# Fitting a minibinder to a probable phosphoheptose isomerase

A histidine sits on a helix at the heart of this site, offering a ring for side chains to lean against and nitrogens for hydrogen bonds. The target is a probable phosphoheptose isomerase from a Candidatus Woesearchaeota archaeon, and the binder is a helical protein of 65 residues. Every structure and every effect on binding described here is a computational estimate, plausible but never measured.

Target sequence: MEDLILKRINEHKEAIERLSGSKETVQKIAETIIHCYKHDGKVILFGNGGSCSDSMHLATEFVSRYYFNRKSLPAIALTDNVSLTAIGNDYDYEDVFAKQVEGFVKKGDIVIGISTSGNSKNVIKGIEKAKELGGITVAFTGKSGGVLKNKVDICLNVPSNDTPRIQEGYMLAGHIICELVEKELFGK

Starting binder: SFDFDLRFFARLASSKDFEGNLSILRFVADSLRREAERDPDARRSLRRLGRRRGLSRIVRFFFDF

Predicted complex (target, then binder):
């Protein structure tokens, strides 16, 4: 067990340092969300496993608050278990996000698909449906960005090959985005 | 809000990756166009943007003055 703790901490530090190269991408995502909210849109997020919980976490930062005491901003993670099981049973597990996107996304909404590999079929299909509906598409990925990197309008590709470090990286970026959005919409 | 949209449009349009930004530019341009139809000050601000060096062709592509 020698120094595994320090090794993982150091890997985090290195990944976060490299994330500085994504500054312009993070800014563009924040500005796109600000535009969306100024024009009565909403944010839709989805992902599998840990990315599912990350989508819920980021959604609530808009709905509740981040730093500012302010009115709610519309955001929702596609996590309803009845929808997930019904769509998975009645259609295919690949369709679990796309079918919900079909029901909820309107032109100009922001749709964020989270896939650390960039190759999760259900996330890709959700993004494809969102684009078909006129949504602005965003991906949070790691590794090569996979297929998803080339399917979205904006891809935040965390510069790591290790899923836990990738999730740490895009959650840092996600919180920065929440702060930027909140400050622009409610700051003085 | 119009000032934010105008600055956002300018940043996207002047980016070295402006071609990758075209779908987003379209959404922002639609918003600016709607406001310029309702507000003469907004229309004048949009025209001023079109006179900035390096942006006139992009502004003319998205807007018809």
């Amino acid at each position: 067990m020698e120094d595994l703790i320090l090794k993982r901490i150091n890997e985090h530090k290195e990944a976060i340092e490299r994330l500085s190269g994504s500054k312009e991408t993070v800014q563009k995502i924040a500005e796109t969300i600000i535009h969306c909210y100024k024009h009565d849109g909403k944010v839709i997020l989805f992902g599998n496993g840990g990315s599912c919980s990350d989508s819920m976490h980021l959604a609530t930062e808009f709905v509740s608050r981040y730093y500012f005491n302010r009115k709610s901003l519309p955001a929702i993670a596609l996590t309803d278990n009845v929808s997930l099981t019904a769509i998975g049973n009645d259609y295919d597990y690949e369709d679990v996000f796309a079918k919900q996107v079909e029901g909820f996304v309107k032109k100009g909404d922001i749709v964020i698909g989270i896939s650390t590999s960039g190759n999760s079929k259900n996330v890709i299909k959700g993004i494809e449906k969102a684009k078909e509906l006129g949504g602005i598409t965003v991906a949070f990925t790691g590794k090569s960005g996979g297929v998803l990197k080339n399917k979205v309008d904006i891809c935040l590709n965390v510069p790591s090959n290790d899923t836990p470090r990738i999730q740490e990286g895009y959650m840092l970026a996600g919180h920065i985005i929440c702060e930027l959005v909140e400050k622009e919409l409610f700051g003085k | 809000s119009f000032d934010f949209d105008l600055r956002f449009f300018a940043r996207l349009a002047s980016s070295k990756d402006f071609e990758g930004n075209l779908s987003i530019l379209r959404f922002v341009a639609d918003s600016l166009r709607r406001e310029a139809e309702r507000d003469p000050d907004a229309r004048r601000s949009l025209r001023r943007l079109g006179r900035r060096r390096g942006l006139s062709r992009i502004v003319r592509f998205f807007f018809d003055f």

That histidine is the target's H35, which shares its helix with K28, E31, T32 and H39. Nearby lie the strand residues I110, I136 and I154 and the loop residues G108, G135 and D153. The binder's first helix meets the target's helix, while its second reaches across to the strands and loops. All mutations are in the binder, and each variant is compared with the reference, the best design so far.

## R11M and F27I

What happens when R11 becomes methionine and F27 becomes isoleucine?

The variant comes out level in the prediction, and the starting design remains the reference. On the first helix, R11 forms a salt bridge with the target's E31, which uncharged M11 only grazes. On the second, F27 rests against the target's K107, G108 and I136, while the smaller I27 keeps just I136. A new salt bridge from the binder's D30 to K107 may offset these losses.

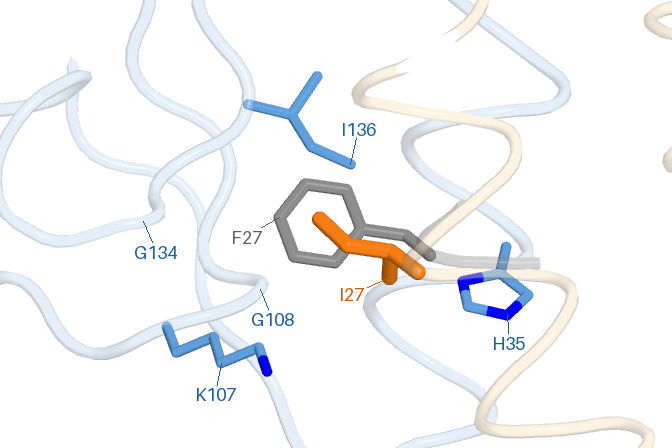
F27I near the target's H35, K107, G108 and I136, with the old side chain in gray, the new one in orange and target residues in blue. The close-ups each come from a single predicted structure, whose polar contacts are dashed; the text goes by what most predictions agree on, which may be fewer bonds.

## N21G and I24Q

How does the second helix take a glycine at 21 and a glutamine at 24?

This pair falls far behind in the prediction and is dropped. G21 has no side chain to replace the hydrogen bond from N21 to the target's K28. Q24 leaves the target's D153 and I154, where I24 nestles, to touch I136 and hydrogen bond with T32. The binder's F27 also picks up H35. The new contacts seem a poor exchange, although glycine could also be loosening the helix.

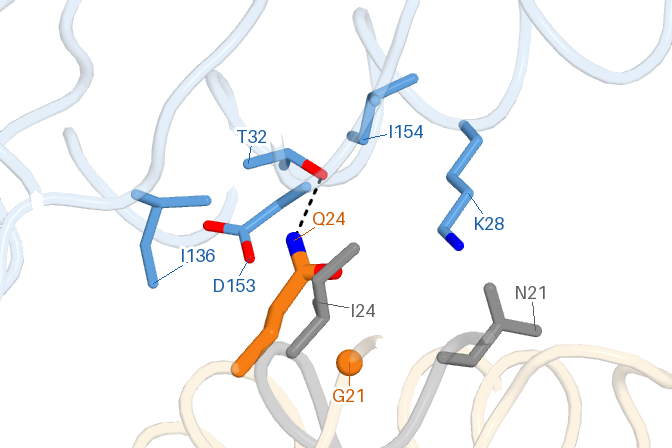
I24Q and N21G with the target's K28, T32, I136, D153 and I154.

## D5V and L12A

What do valine at 5 and alanine at 12 do to the first helix?

They leave the variant far behind in the prediction, so neither is kept. In the reference, D5 hydrogen bonds to the target's H39 and L12 lies against K28. Valine cannot make that bond, and alanine has much less reach. The variant cannot be placed reliably on the target, so its contacts are unknown and the loss cannot be assigned to either mutation.

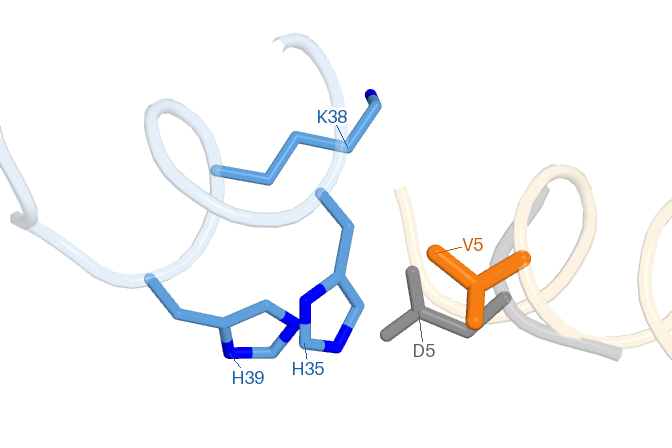
D5V laid onto the earlier design's pose, beside the target's H35, K38 and H39.

## D30E and E37A

Does anything change with D30E and E37A on the second helix?

The prediction is about even, and the reference stands. D30 has no lasting contact with the target, whereas the longer E30 forms a salt bridge with K107. Position 37 stays out of the interface either way, and the binder's F27 adds a contact with H35. An exposed salt bridge competes with water, which may explain why this one brings no visible gain.

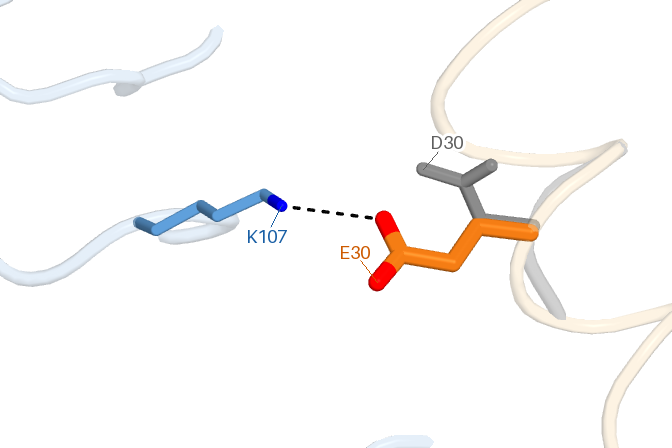
D30E beside the target's K107.

## F8Y and L12F

How does the first helix fare with tyrosine at 8 and phenylalanine at 12?

It comes out far behind in the prediction, and both mutations are discarded. Y8 keeps the hold that F8 has on the target's E31, T32 and H35, and its hydroxyl adds a hydrogen bond to T32. F12 sits against K28, as L12 does. These contacts do not explain the drop, though a polar group may be costly in the space F8 fills.

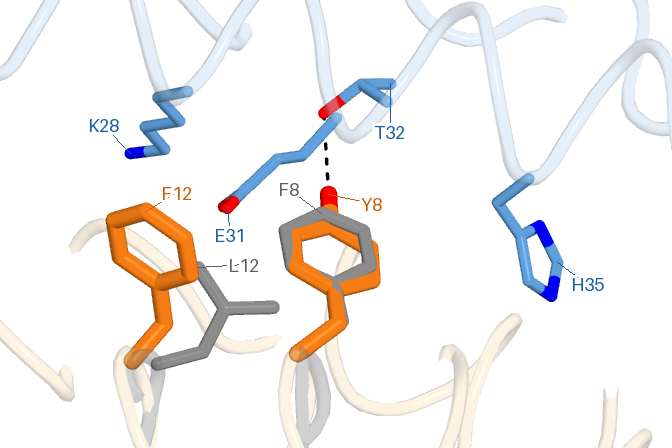
F8Y and L12F against the target's K28, E31, T32 and H35.

## F8W and N21S

What comes of pairing tryptophan at 8 with serine at 21?

The prediction puts this variant well behind the reference, which stays. W8 covers the same target residues as F8 and hydrogen bonds to E31. S21 preserves the bond from N21 to the target's K28, which the binder's I24 now touches too. Again no lost contact accounts for the result. Both larger, more polar rings at 8 appear in poor variants, suggesting a close fit for phenylalanine, but neither is tested alone.

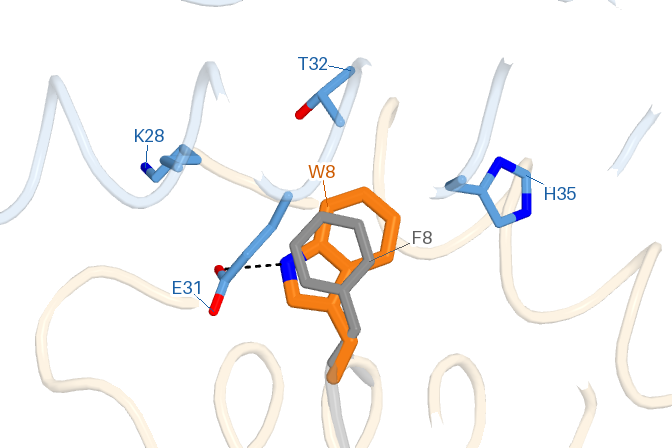
F8W among the target's K28, E31, T32 and H35.

## F4N and F27Y

What if F4 becomes asparagine while F27 becomes tyrosine?

The variant lands behind in the prediction and is set aside. F4 spreads over the target's E31, I34, H35, K38 and E184, but the small, polar N4 offers only a hydrogen bond to E184. Y27 gives up K107, adds T32, H35 and I110, and hydrogen bonds to the backbone of G108. The binder's D5 gains a bond to H35. Losing the broad nonpolar cover of F4 is the likelier cost and could mask a benefit at 27.

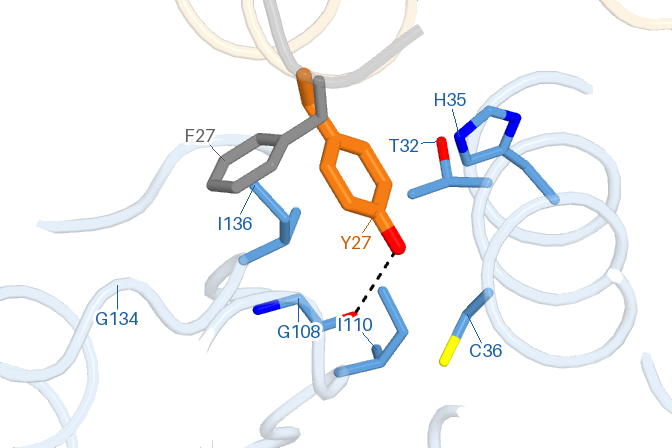
F27Y with the target's T32, H35, G108, I110 and I136.

## L12Y and S31Q

How do tyrosine at 12 and glutamine at 31 compare with the reference?

They trail it by a wide margin in the prediction and are not carried forward. Y12 retains the contact of L12 with the target's K28 and adds a hydrogen bond to E31. On the second helix, S31 bonds to H35 and touches H39, while the longer Q31 moves its bond to H39. A short side chain that reaches H35 may matter here, although the tyrosine could share the blame.

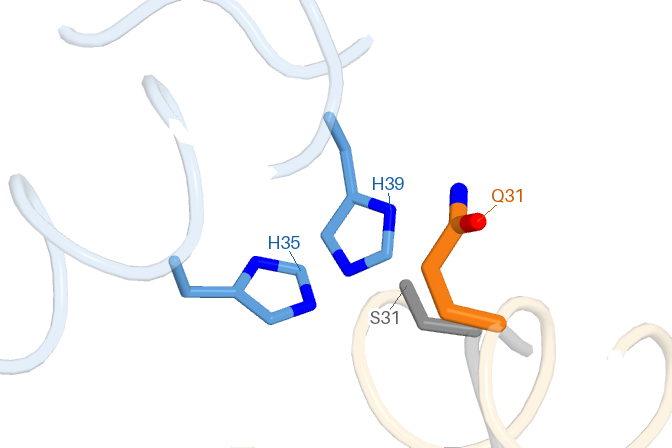
S31Q beside the target's H35 and H39.

## S1A and V28A

What is the effect of alanines at 1 and 28?

Together they come out behind in the prediction, leaving the reference unchanged. At the binder's tip, serine and alanine both merely brush the target's K38. On the second helix, V28 presses against H35, which the shorter A28 hardly reaches. That lost nonpolar contact is the more probable cause.

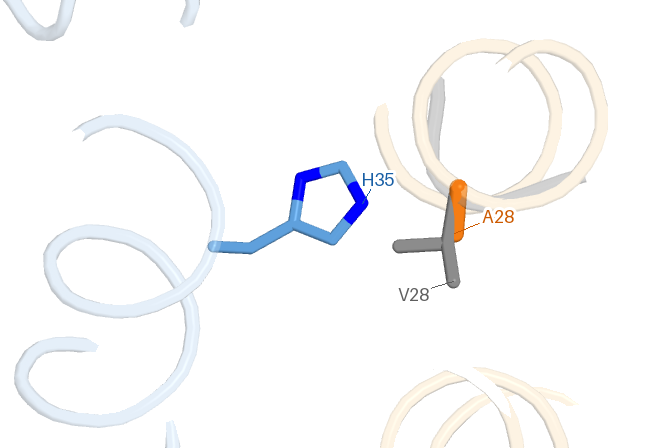
V28A next to the target's H35.

## L12W and R34Q

Where do tryptophan at 12 and glutamine at 34 leave the design?

It is roughly tied with the reference in the prediction, so neither mutation is adopted. W12 extends beyond the target's K28 to E24 and Q27 and hydrogen bonds to E31. Q34, on the second helix, loses the faint contact of R34 with H39. The binder's R7 gains a salt bridge with E184, and I24 meets K28. Position 12 can apparently hold a large ring, so bulk alone is unlikely to explain the results with F12 and Y12.

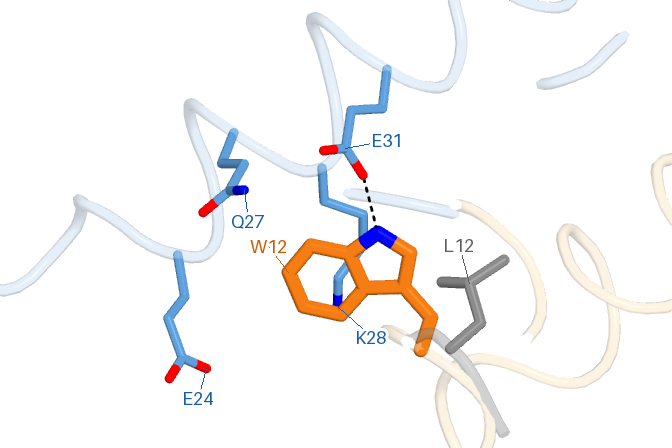
L12W with the target's E24, Q27, K28 and E31.

## D5H and F27M

What follows from histidine at 5 and methionine at 27?

This variant slips behind in the prediction and is dropped. H5 leans on the target's H35 and H39 but lacks the hydrogen bond from D5 to H39. Flexible M27 touches H35 and I136, giving up K107 and G108. The binder's F8 and V28 both lose H35, and S31 loses H39. The mutations appear to disturb the existing fit around the histidines.

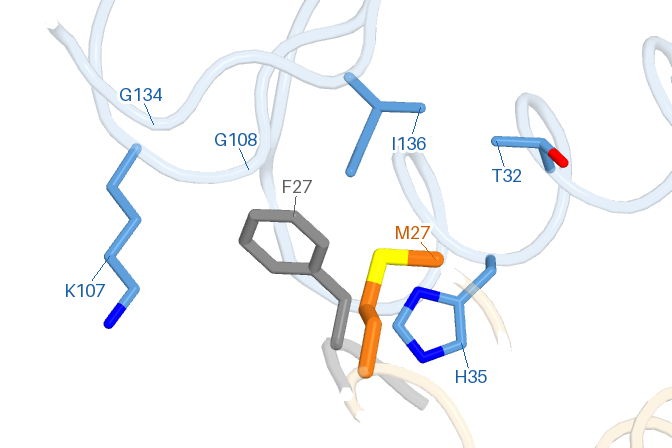
F27M among the target's T32, H35, K107, G108 and I136.

## S23R and F27W

How does the second helix respond to arginine at 23 and tryptophan at 27?

The variant comes out ahead in the prediction and becomes the reference. S23 only hydrogen bonds to the target's D153. R23 forms a salt bridge with it, bonds to the backbone of G135 and lies along K131, despite their like charges. W27 leaves K107, keeps G108 and I136, and adds T32, H35, C36 and I110, spanning helix and strands with its double ring. The binder's D5 gains a bond to H35, while S31 loses H39. Either mutation could supply the gain, or both.

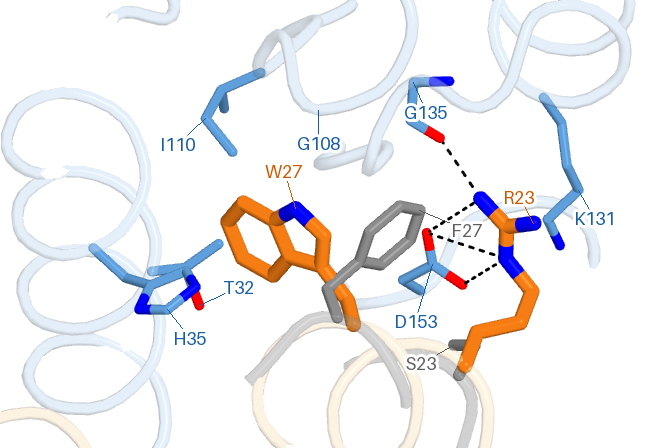
F27W and S23R with the target's T32, H35, G108, I110, K131, G135 and D153.

## R23K and I24Q

What happens to the new reference with lysine at 23 and glutamine at 24?

It drops far behind in the prediction, so R23 and I24 stay. K23 keeps the links to the target's D153 and G135, trading K131 for I136. Q24 only skims K28, D153 and I154. The binder's D5 loses its bond to H35, while R7 reaches E184 and R11 reaches Q27. Both variants carrying I24Q do badly, which suggests that the spot beside I154 needs a hydrophobic side chain.

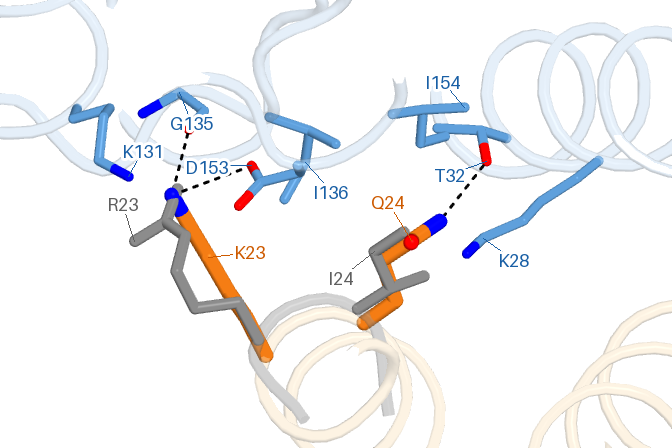
R23K and I24Q near the target's K28, K131, G135, I136, D153 and I154.

## S15E and L46I

What do glutamate at 15 and isoleucine at 46 bring?

The pair moves ahead in the prediction, and both mutations enter the reference. S15, in the loop after the first helix, has no stable partner on the target, but the longer, acidic E15 forms a salt bridge with K28. The binder's R11 also gains Q27. Position 46, on the third helix, stays clear of the target. The salt bridge is the visible explanation, though I46 might help through the binder's own fold.

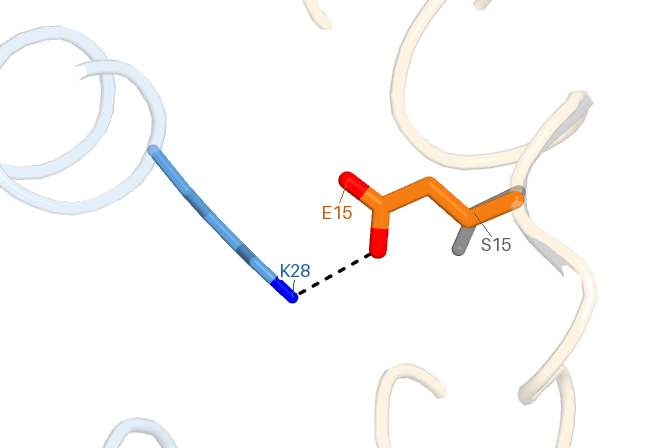
S15E beside the target's K28.

## R11Y and R23L

How does the design fare with tyrosine at 11 and leucine at 23?

The prediction places it far behind, and both arginines are retained. Y11 keeps the target's Q27 but loses E31. L23 can neither pair with D153 nor bond to G135, and it scarcely reaches K131 or D153. The binder's I24 also loses D153, and D5 no longer rests on H35. Since the earlier R11M variant holds level without the E31 salt bridge, position 23 is the stronger suspect.

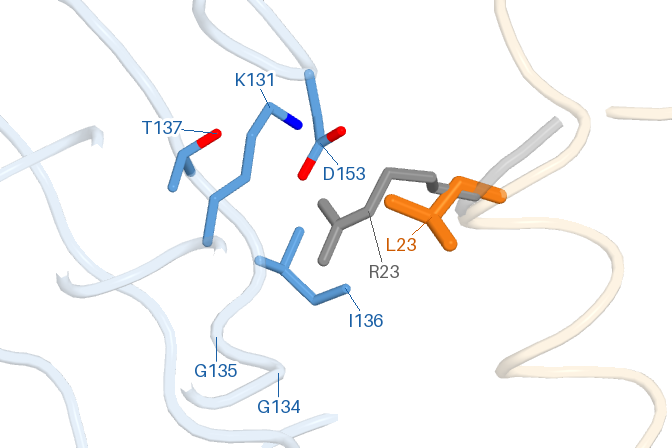
R23L with the target's K131, G135, I136 and D153.

## The resulting design

The best design carries S15E, S23R, F27W and L46I. It comes out far ahead of the start in the prediction, with a confidently modelled interface.

Final binder: SFDFDLRFFARLASEKDFEGNLRILRWVADSLRREAERDPDARRSIRRLGRRRGLSRIVRFFFDF

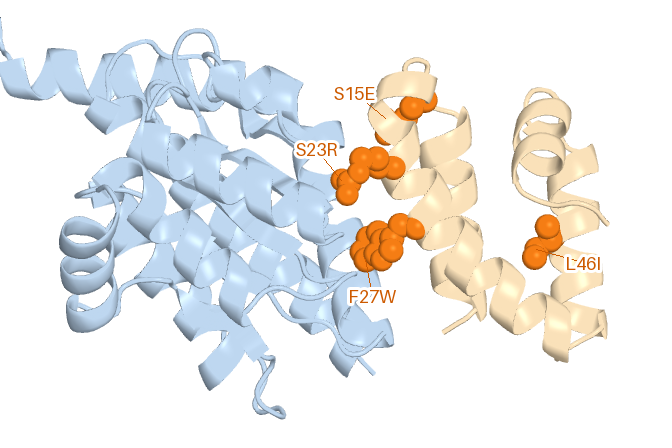
The final complex, with the target in pale blue, the binder in pale orange and the side chains that differ from the start as orange spheres.

## What this target wants

Because the mutations come in pairs, each preference is an inference. The predictions favor nonpolar cover around the target's H35, from phenylalanines at binder positions 4 and 8, valine at 28 and a tryptophan at 27 that also reaches I110 and I136. They favor isoleucine at 24, against I154.

Around this core, they favor aspartate at 5 and serine at 31 for hydrogen bonds to the histidines, and arginine at 23 for D153 and the G135 backbone. The target's K28 is well served by leucine at 12, glutamate at 15 and asparagine at 21. Positions 11 and 12 show some tolerance, and a salt bridge from 30 to K107 brings no clear predicted benefit.

The predictions argue against shrinking 4 or 28, larger polar rings at 8, glutamine at 24 or 31, and replacing D5, N21 or R23. They also give little reason to chase extra hydrogen bonds at the expense of a snug nonpolar fit.